The target was a putative PX domain-containing protein from Hamiltosporidium.

Target sequence: MTNSDIFEISIQKHIYLPEKNCTVYEIVCITNSDHFEKCHSRVLRRYSEFRALHYKMKKDIPALPQFPSKCLNRLNYNVVQERHYMLNAYIKYLGELFFEKKNFNEKWAKCFVEFITNSEYKIK

Starting nanobody, numbered sequentially along the chain: EVQLVESGGGQVETGGSLRLSCQASGSLSRFLAFAWFRQRPGKEREFVATILIRYNLMTYGSSVKGRFTISRDNAKSTVYLQMNSLKPEDTAVYYCYAPTSSSDSWGQGTQVTVSS

In silico complex, binder last:
């Protein structure tokens, strides 16, 4: 990543969805990198989708930050707040690693890009 | 080539404190992140703490949150792990880690032993 490159990613907020009885986390990505189709993207992801991402990342990345654990009281305010913080740090770490390794055609890198930019993308 | 040198390990009683140091060969601002991992006897390496340098953002493993603090001193090119309220379960070899473009850099490890 050059000094003129812009890549900013964050979880901006979390939203309770009554119809699905779950919390979703809003990922916002702003970038001028050619590895991304759009300069601005916004996707909503729930905890289980982040967990699927984590399992995919573990296959190729040996040193990852701790991923927030499953818990029974997943709608508890403190649980949601902690997950927001931890997931935000997690995706920022992946973003930094993405540009550091520069192996953009690796499976984990393609998965990461789709996860943060494509709301229709589902990890299998 | 990046070099990481840990220090500050040793033996301490339950409830005690230690501060681990990880000195990097170069400015900390050139790194994406630093992390501490540990390997307890008979276990795989496990995450302890990380600091994302650009964001100054710290996260902790659930077993150490509230007791351990990661920090840095840019002038000394050093990352610290302050370990308070130590328990026998914290006995492990602690490793400093930094991802780099060619390969991941790990320190040699420093032993921490917490006696009951």
């Amino acid at each position: 990543m050059t000094n003129s490159d812009i890549f900013e990613i964050s979880i901006q907020k979390h939203i309770y969805l009554p119809e699905k009885n779950c919390t979703v986390y809003e990922i916002v990505c702003i970038t001028n990198s050619d590895h991304f189709e759009k300069c601005h993207s916004r996707v909503l992801r729930r905890y289980s989708e982040f967990r699927a991402l984590h399992y995919k990342m573990k296959k190729d990345i040996p040193a990852l930050p701790q991923f927030p654990s499953k818990c029974l009281n997943r709608l508890n305010y403190n649980v949601v707040q902690e997950r927001h913080y931890m997931l935000n740090a997690y995706i920022k770490y992946l973003g930094e690693l993405f540009f550091e390794k520069k192996n953009f055609n690796e499976k984990w890198a393609k998965c990461f890009v789709e996860f943060i930019t494509n709301s229709e993308y589902k990890i299998k | 080539e990046v070099q990481l040198v840990e220090s500050g390990g040793g033996q301490v009683e339950t409830g005690g404190s230690l501060r681990l140091s990880c000195q990097a060969s170069g400015s900390l601002s050139r790194f994406l992140a630093f992390a501490w991992f540990r390997q307890r006897p008979g276990k795989e390496r496990e995450f302890v703490a990380t600091i994302l340098i650009r964001y100054n953002l710290m996260t902790y493993g659930s077993s150490v949150k509230g007791r351990f603090t990661i920090s840095r001193d840019n002038a000394k090119s050093t990352v610290y792990l302050q370990m308070n309220s130590l328990k026998p379960e914290d006995t492990a070899v602690y490793y400093c880690y930094a991802p780099t473009s060619s390969s991941d850099s790990w320190g040699q490890g420093t032993q921490v032993t917490v006696s009951s």

All structures and binding outcomes described here were computed by a prediction model rather than measured.

The first candidate introduced M58I and S101I into the starting nanobody, the initial template, and was expected to be a far weaker binder. In the template, M58 in CDR2 and S101 in CDR3 had made backbone hydrogen bonds to target Y85 and E100, respectively. Isoleucine branches close to the backbone and may have crowded either site, but the candidate could not be placed reliably on the target.

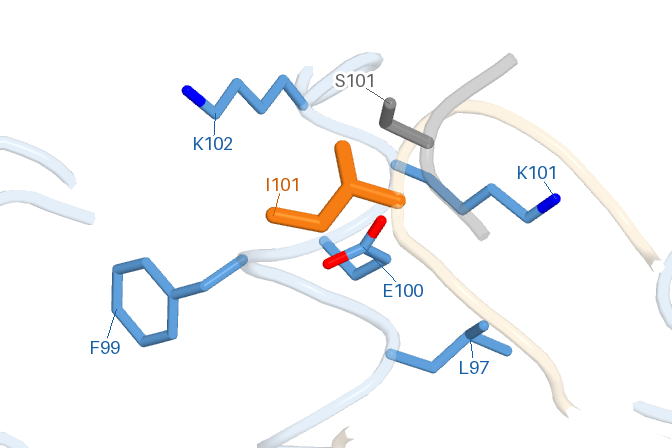
S101I overlaid on the template's pose near target L97, E100 and K101, with the old side chain gray, the new one orange and target residues blue. In every panel, a dashed line is a polar contact in that particular model; the text goes by what most predictions agree on, which may be fewer bonds.

M58S and T100A together gave what was expected to be a stronger binder. The nanobody kept both backbone hydrogen bonds, from position 58 to target Y85 and from CDR3 position 100 to target K101. Such bonds need no particular side chain, which may be why smaller residues fitted, although unchanged contacts did not explain the gain. This candidate became the template.

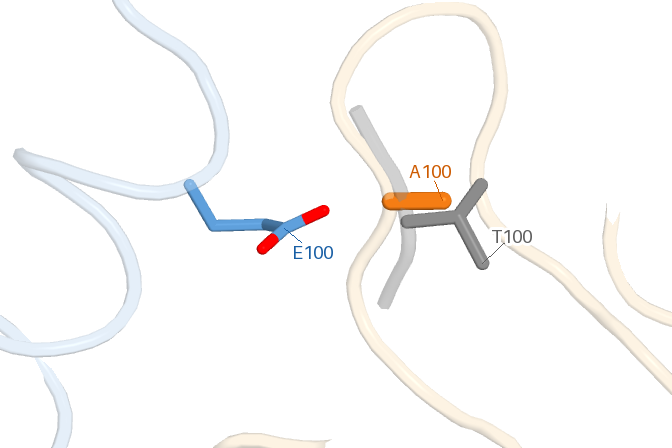
T100A beside target E100.

With Y55Q and S101R, the prediction was for a much weaker binder, and no dependable pose emerged. Binder Y55 in CDR2 had rested against target K92 and E96, while binder S101 had touched target E100 and hydrogen-bonded to it. Glutamine removed a broad aromatic surface, and arginine may have been too bulky despite its complementary charge.

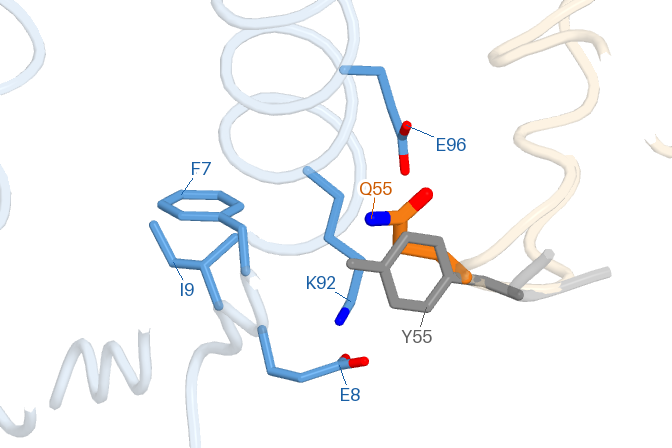
Y55Q on the template's pose, near target E8, K92 and E96.

The next candidate, carrying L32Y and S58Y, was expected to bind far more weakly. Binder L32 in CDR1 had lain against target E96 and E100, and binder S58 had held target Y85 through its backbone. Large rings may not have fitted these sites, though the modelled complex was too uncertain to show a clash.

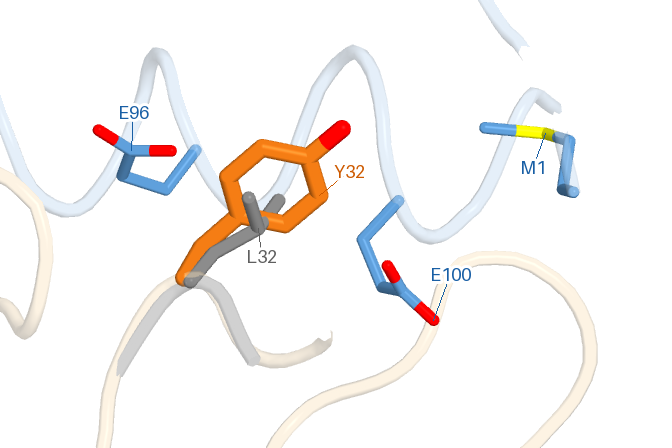
L32Y on the template's pose, with target M1, E96 and E100.

R54K and Y55F, both in CDR2, yielded a much weaker predicted binder with no clear placement. Binder R54 had formed salt bridges with target E8 and E96 and a hydrogen bond to the backbone of target F7. Lysine keeps the charge but cannot spread hydrogen bonds as widely, while phenylalanine keeps the ring beside target K92 and E96 but lacks the hydroxyl. Either seemingly conservative edit could have been costly.

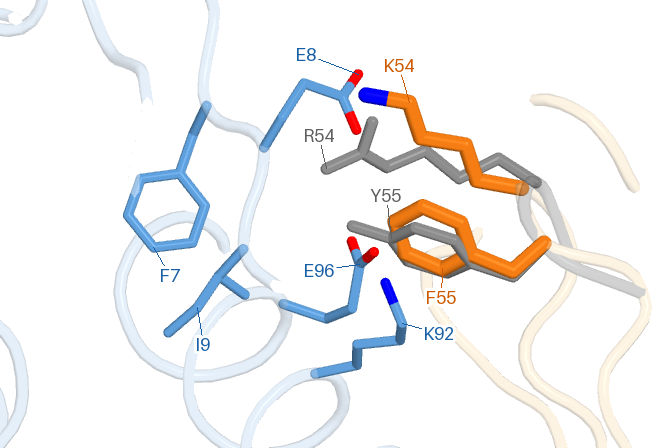
R54K and Y55F on the template's pose, among target F7, E8, K92 and E96.

Combining T50M with Y55H was expected to make a far weaker binder. Binder T50 in CDR2 had only grazed target P65, and it was unclear where the longer methionine would sit. Histidine, smaller and more polar than tyrosine, may also have covered target K92 and E96 less well.

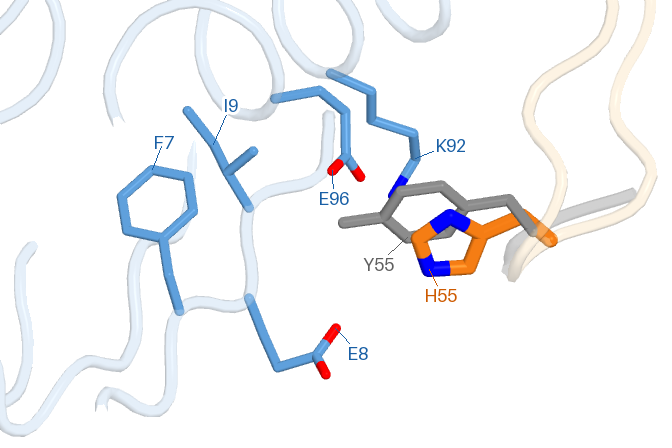
Y55H on the template's pose, near target E8, K92 and E96.

A much weaker binder was also predicted for L32S with S101A. Serine offered little of the nonpolar surface that binder L32 had presented to target E96 and E100. Alanine removed only a hydroxyl from a residue that had bonded to target E100 through its backbone. Losing the leucine therefore seemed the likelier cause, but there was no trustworthy pose to confirm it.

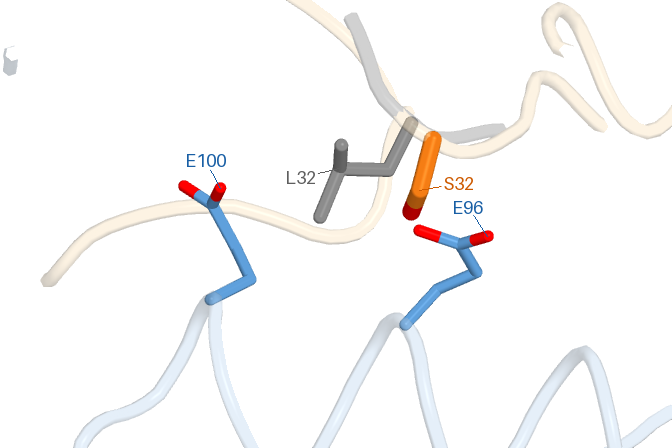
L32S on the template's pose, beside target E96 and E100.

The candidate with L52Y and Y55F was expected to be a far weaker binder, and its contacts remained unresolved. Binder L52 in CDR2 had nestled against A89, K92 and Y93 on a target helix, where a larger, rigid tyrosine may have lacked room. Since Y55F again came with a second edit, its own effect was unknown.

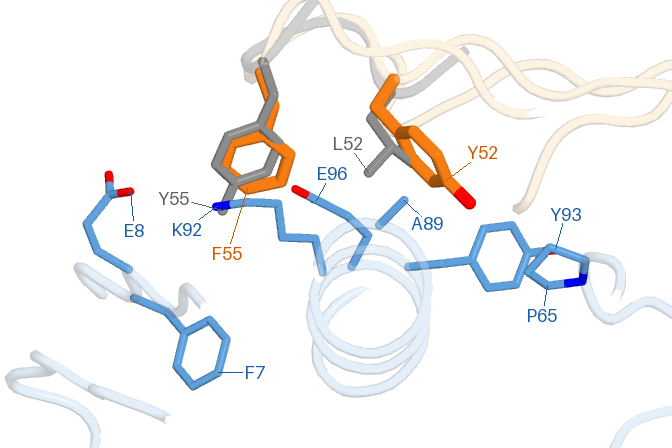
L52Y and Y55F on the template's pose, with target P65, A89, K92, Y93 and E96.

R54L and Y97L produced a large drop in predicted binding. Leucine could supply neither the charge nor the hydrogen bond with which binder R54 had engaged target E8, E96 and F7. In CDR3, binder Y97 had leaned on target A63, which a shorter side chain might not reach. The candidate found no convincing position on the target.

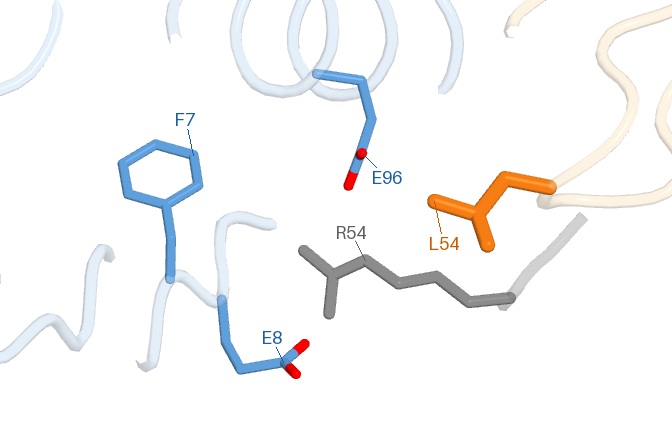
R54L near target F7, E8 and E96.

P99E and S101A, both in CDR3, were expected to make a stronger binder. Binder P99 had touched target L97; glutamate kept that contact, lay along target K101 and formed a salt bridge with it. Binder A101 still touched target E100 but lost the backbone hydrogen bond. The new charge pair was a plausible source of the gain, although neither edit was tried alone.

The pose also shifted. Binder L32 left target E100 and gained Y93 and L97, a more hydrophobic setting for a leucine. Binder A35 met target A63 as binder F37 left it, and binder F47 lost target P65. This candidate became the template, retaining M58S and T100A.

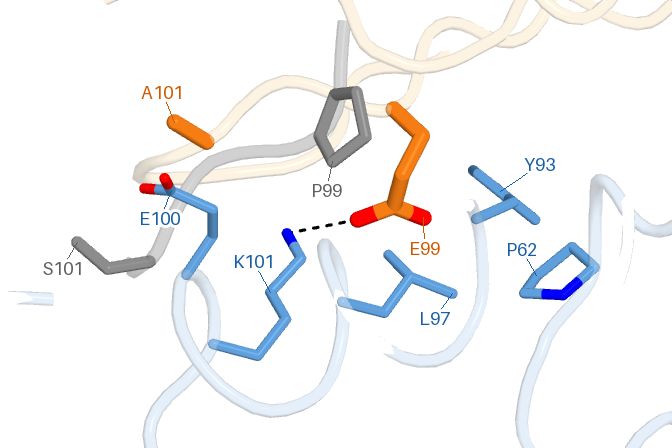
P99E and S101A with target P62, Y93, L97, E100 and K101.

Adding L52P and T59V in CDR2 gave a much weaker predicted binder without a settled pose. In the new template, binder L52 had contacted target P65, A89 and Y93, while binder T59 had touched target P65 and Q66 and hydrogen-bonded to the latter's backbone. Proline may have reduced packing or distorted the loop, and valine resembles threonine in shape but has no hydroxyl to offer.

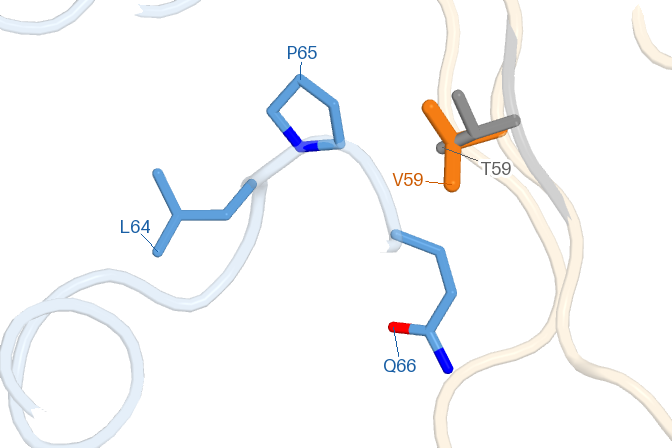
T59V on the template's pose, beside target L64, P65 and Q66.

With L57V and Y97I, the nanobody was expected to be a far weaker binder. Its L57 in CDR2 had reached a hydrophobic patch of target P65, Y85 and M86, and its Y97 had covered target P62 and A63. Both replacements were nonpolar but shorter, suggesting that reach mattered, though their contacts could not be established.

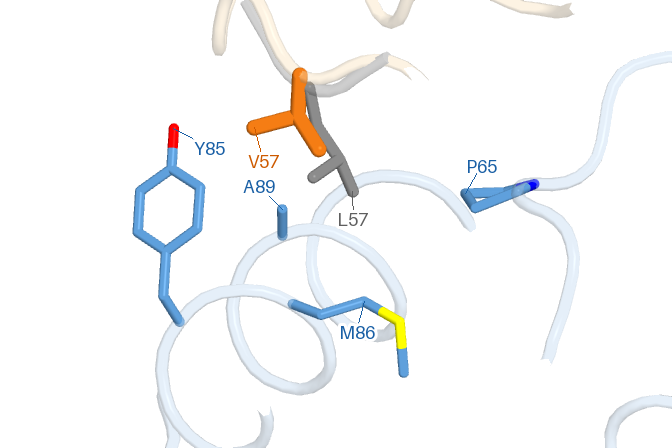
L57V on the template's pose, among target P65, Y85, M86 and A89.

N56L and S103E led to a prediction of much weaker binding and an uncertain complex. Binder N56 in CDR2 had merely brushed target Y85, and binder S103 in CDR3 had made a backbone hydrogen bond to target K101. A glutamate near that lysine would seem favorable, so the contacts did not account for this result.

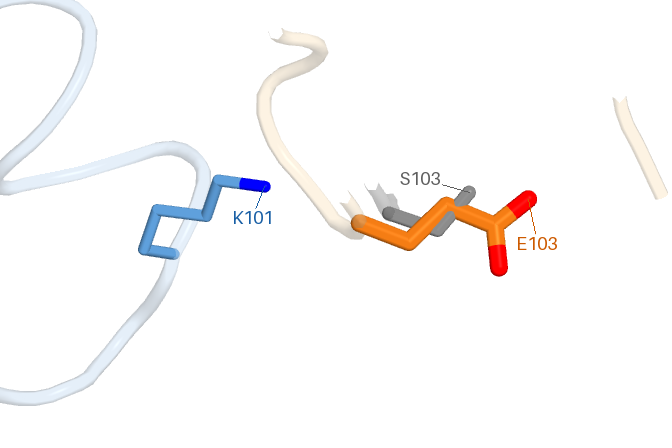
S103E on the template's pose, next to target K101.

The pairing of T59V with A101L was expected to be a far weaker binder and could not be reliably positioned. Valine again removed the hydroxyl near the backbone of target Q66, while leucine added bulk against target E100. Two poor outcomes cast suspicion on T59V, but its partner edit could have been responsible each time.

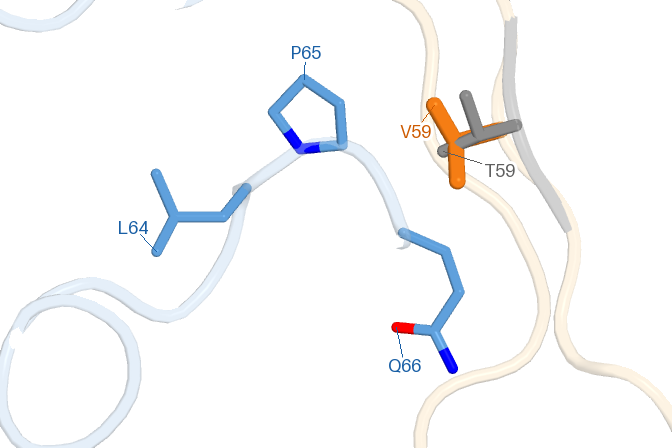
T59V on the template's pose, along target L64, P65 and Q66.

For L32H with Y55E, the expectation was a much weaker binder, with no credible pose. Binder L32 had sat against target Y93, E96 and L97. Binder Y55 had spanned target A89, K92, Y93 and E96, hydrogen-bonding to E96 and, through its backbone, to Y85. Histidine probably suited the nonpolar contacts less well, while glutamate gave up the ring and may have repelled target E96.

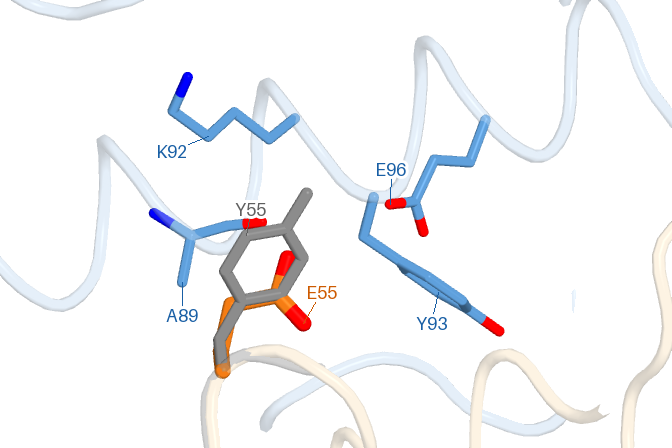
Y55E on the template's pose, facing target A89, K92, Y93 and E96.

E99D and D104E in CDR3 were expected to make a far weaker binder. Binder E99 had touched target L97 and paired with target K101, which binder D104 had only skimmed. In the candidate, both acids formed salt bridges with target R42 at a different site, binder D99 also touched and hydrogen-bonded to target H40, and binder T50 lost its packing against target L64. Aspartate may have been too short to preserve the original arrangement, despite its equal charge.

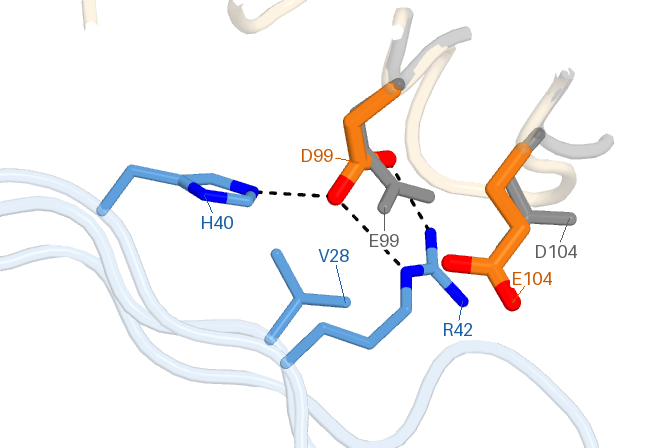
E99D and D104E near target V28, H40 and R42, with the template overlaid on the candidate's pose.

The best design overall carried M58S, P99E, T100A and S101A. It was expected to be a far stronger binder than the starting nanobody, and its interface was predicted with moderate confidence.

Final sequence: EVQLVESGGGQVETGGSLRLSCQASGSLSRFLAFAWFRQRPGKEREFVATILIRYNLSTYGSSVKGRFTISRDNAKSTVYLQMNSLKPEDTAVYYCYAEAASSDSWGQGTQVTVSS

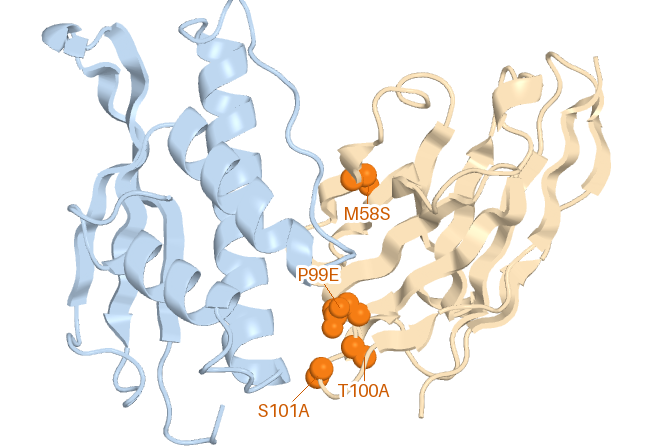
The whole final complex, with the target pale blue, the binder pale orange and side chains that differ from the start as orange spheres.

The predictions favored a binder that covered both the target's helical face from Y85 to K101 and its loop from P62 to Q66. Binder leucines 32, 52 and 57 and tyrosines 55 and 97 supplied much of the packing, while threonines 50 and 59 hydrogen-bonded to the target loop's backbone. Long, complementary charges completed the interface, with binder R54 meeting target E96 and binder E99 meeting target K101. Small residues suited binder positions 58, 100 and 101.

Because edits came in pairs, lessons about single positions remained inferences. With that caution, the predictions argued against bulk at binder positions 58 and 101, changes in the size or polarity of the packing residues, and replacement of R54 or Y55. Even conservative edits that removed a hydroxyl or shortened a charged side chain appeared in candidates expected to bind far more weakly, so the favored side chains seemed to need the proper reach and hydrogen bonding as well as a matching charge or hydrophobicity.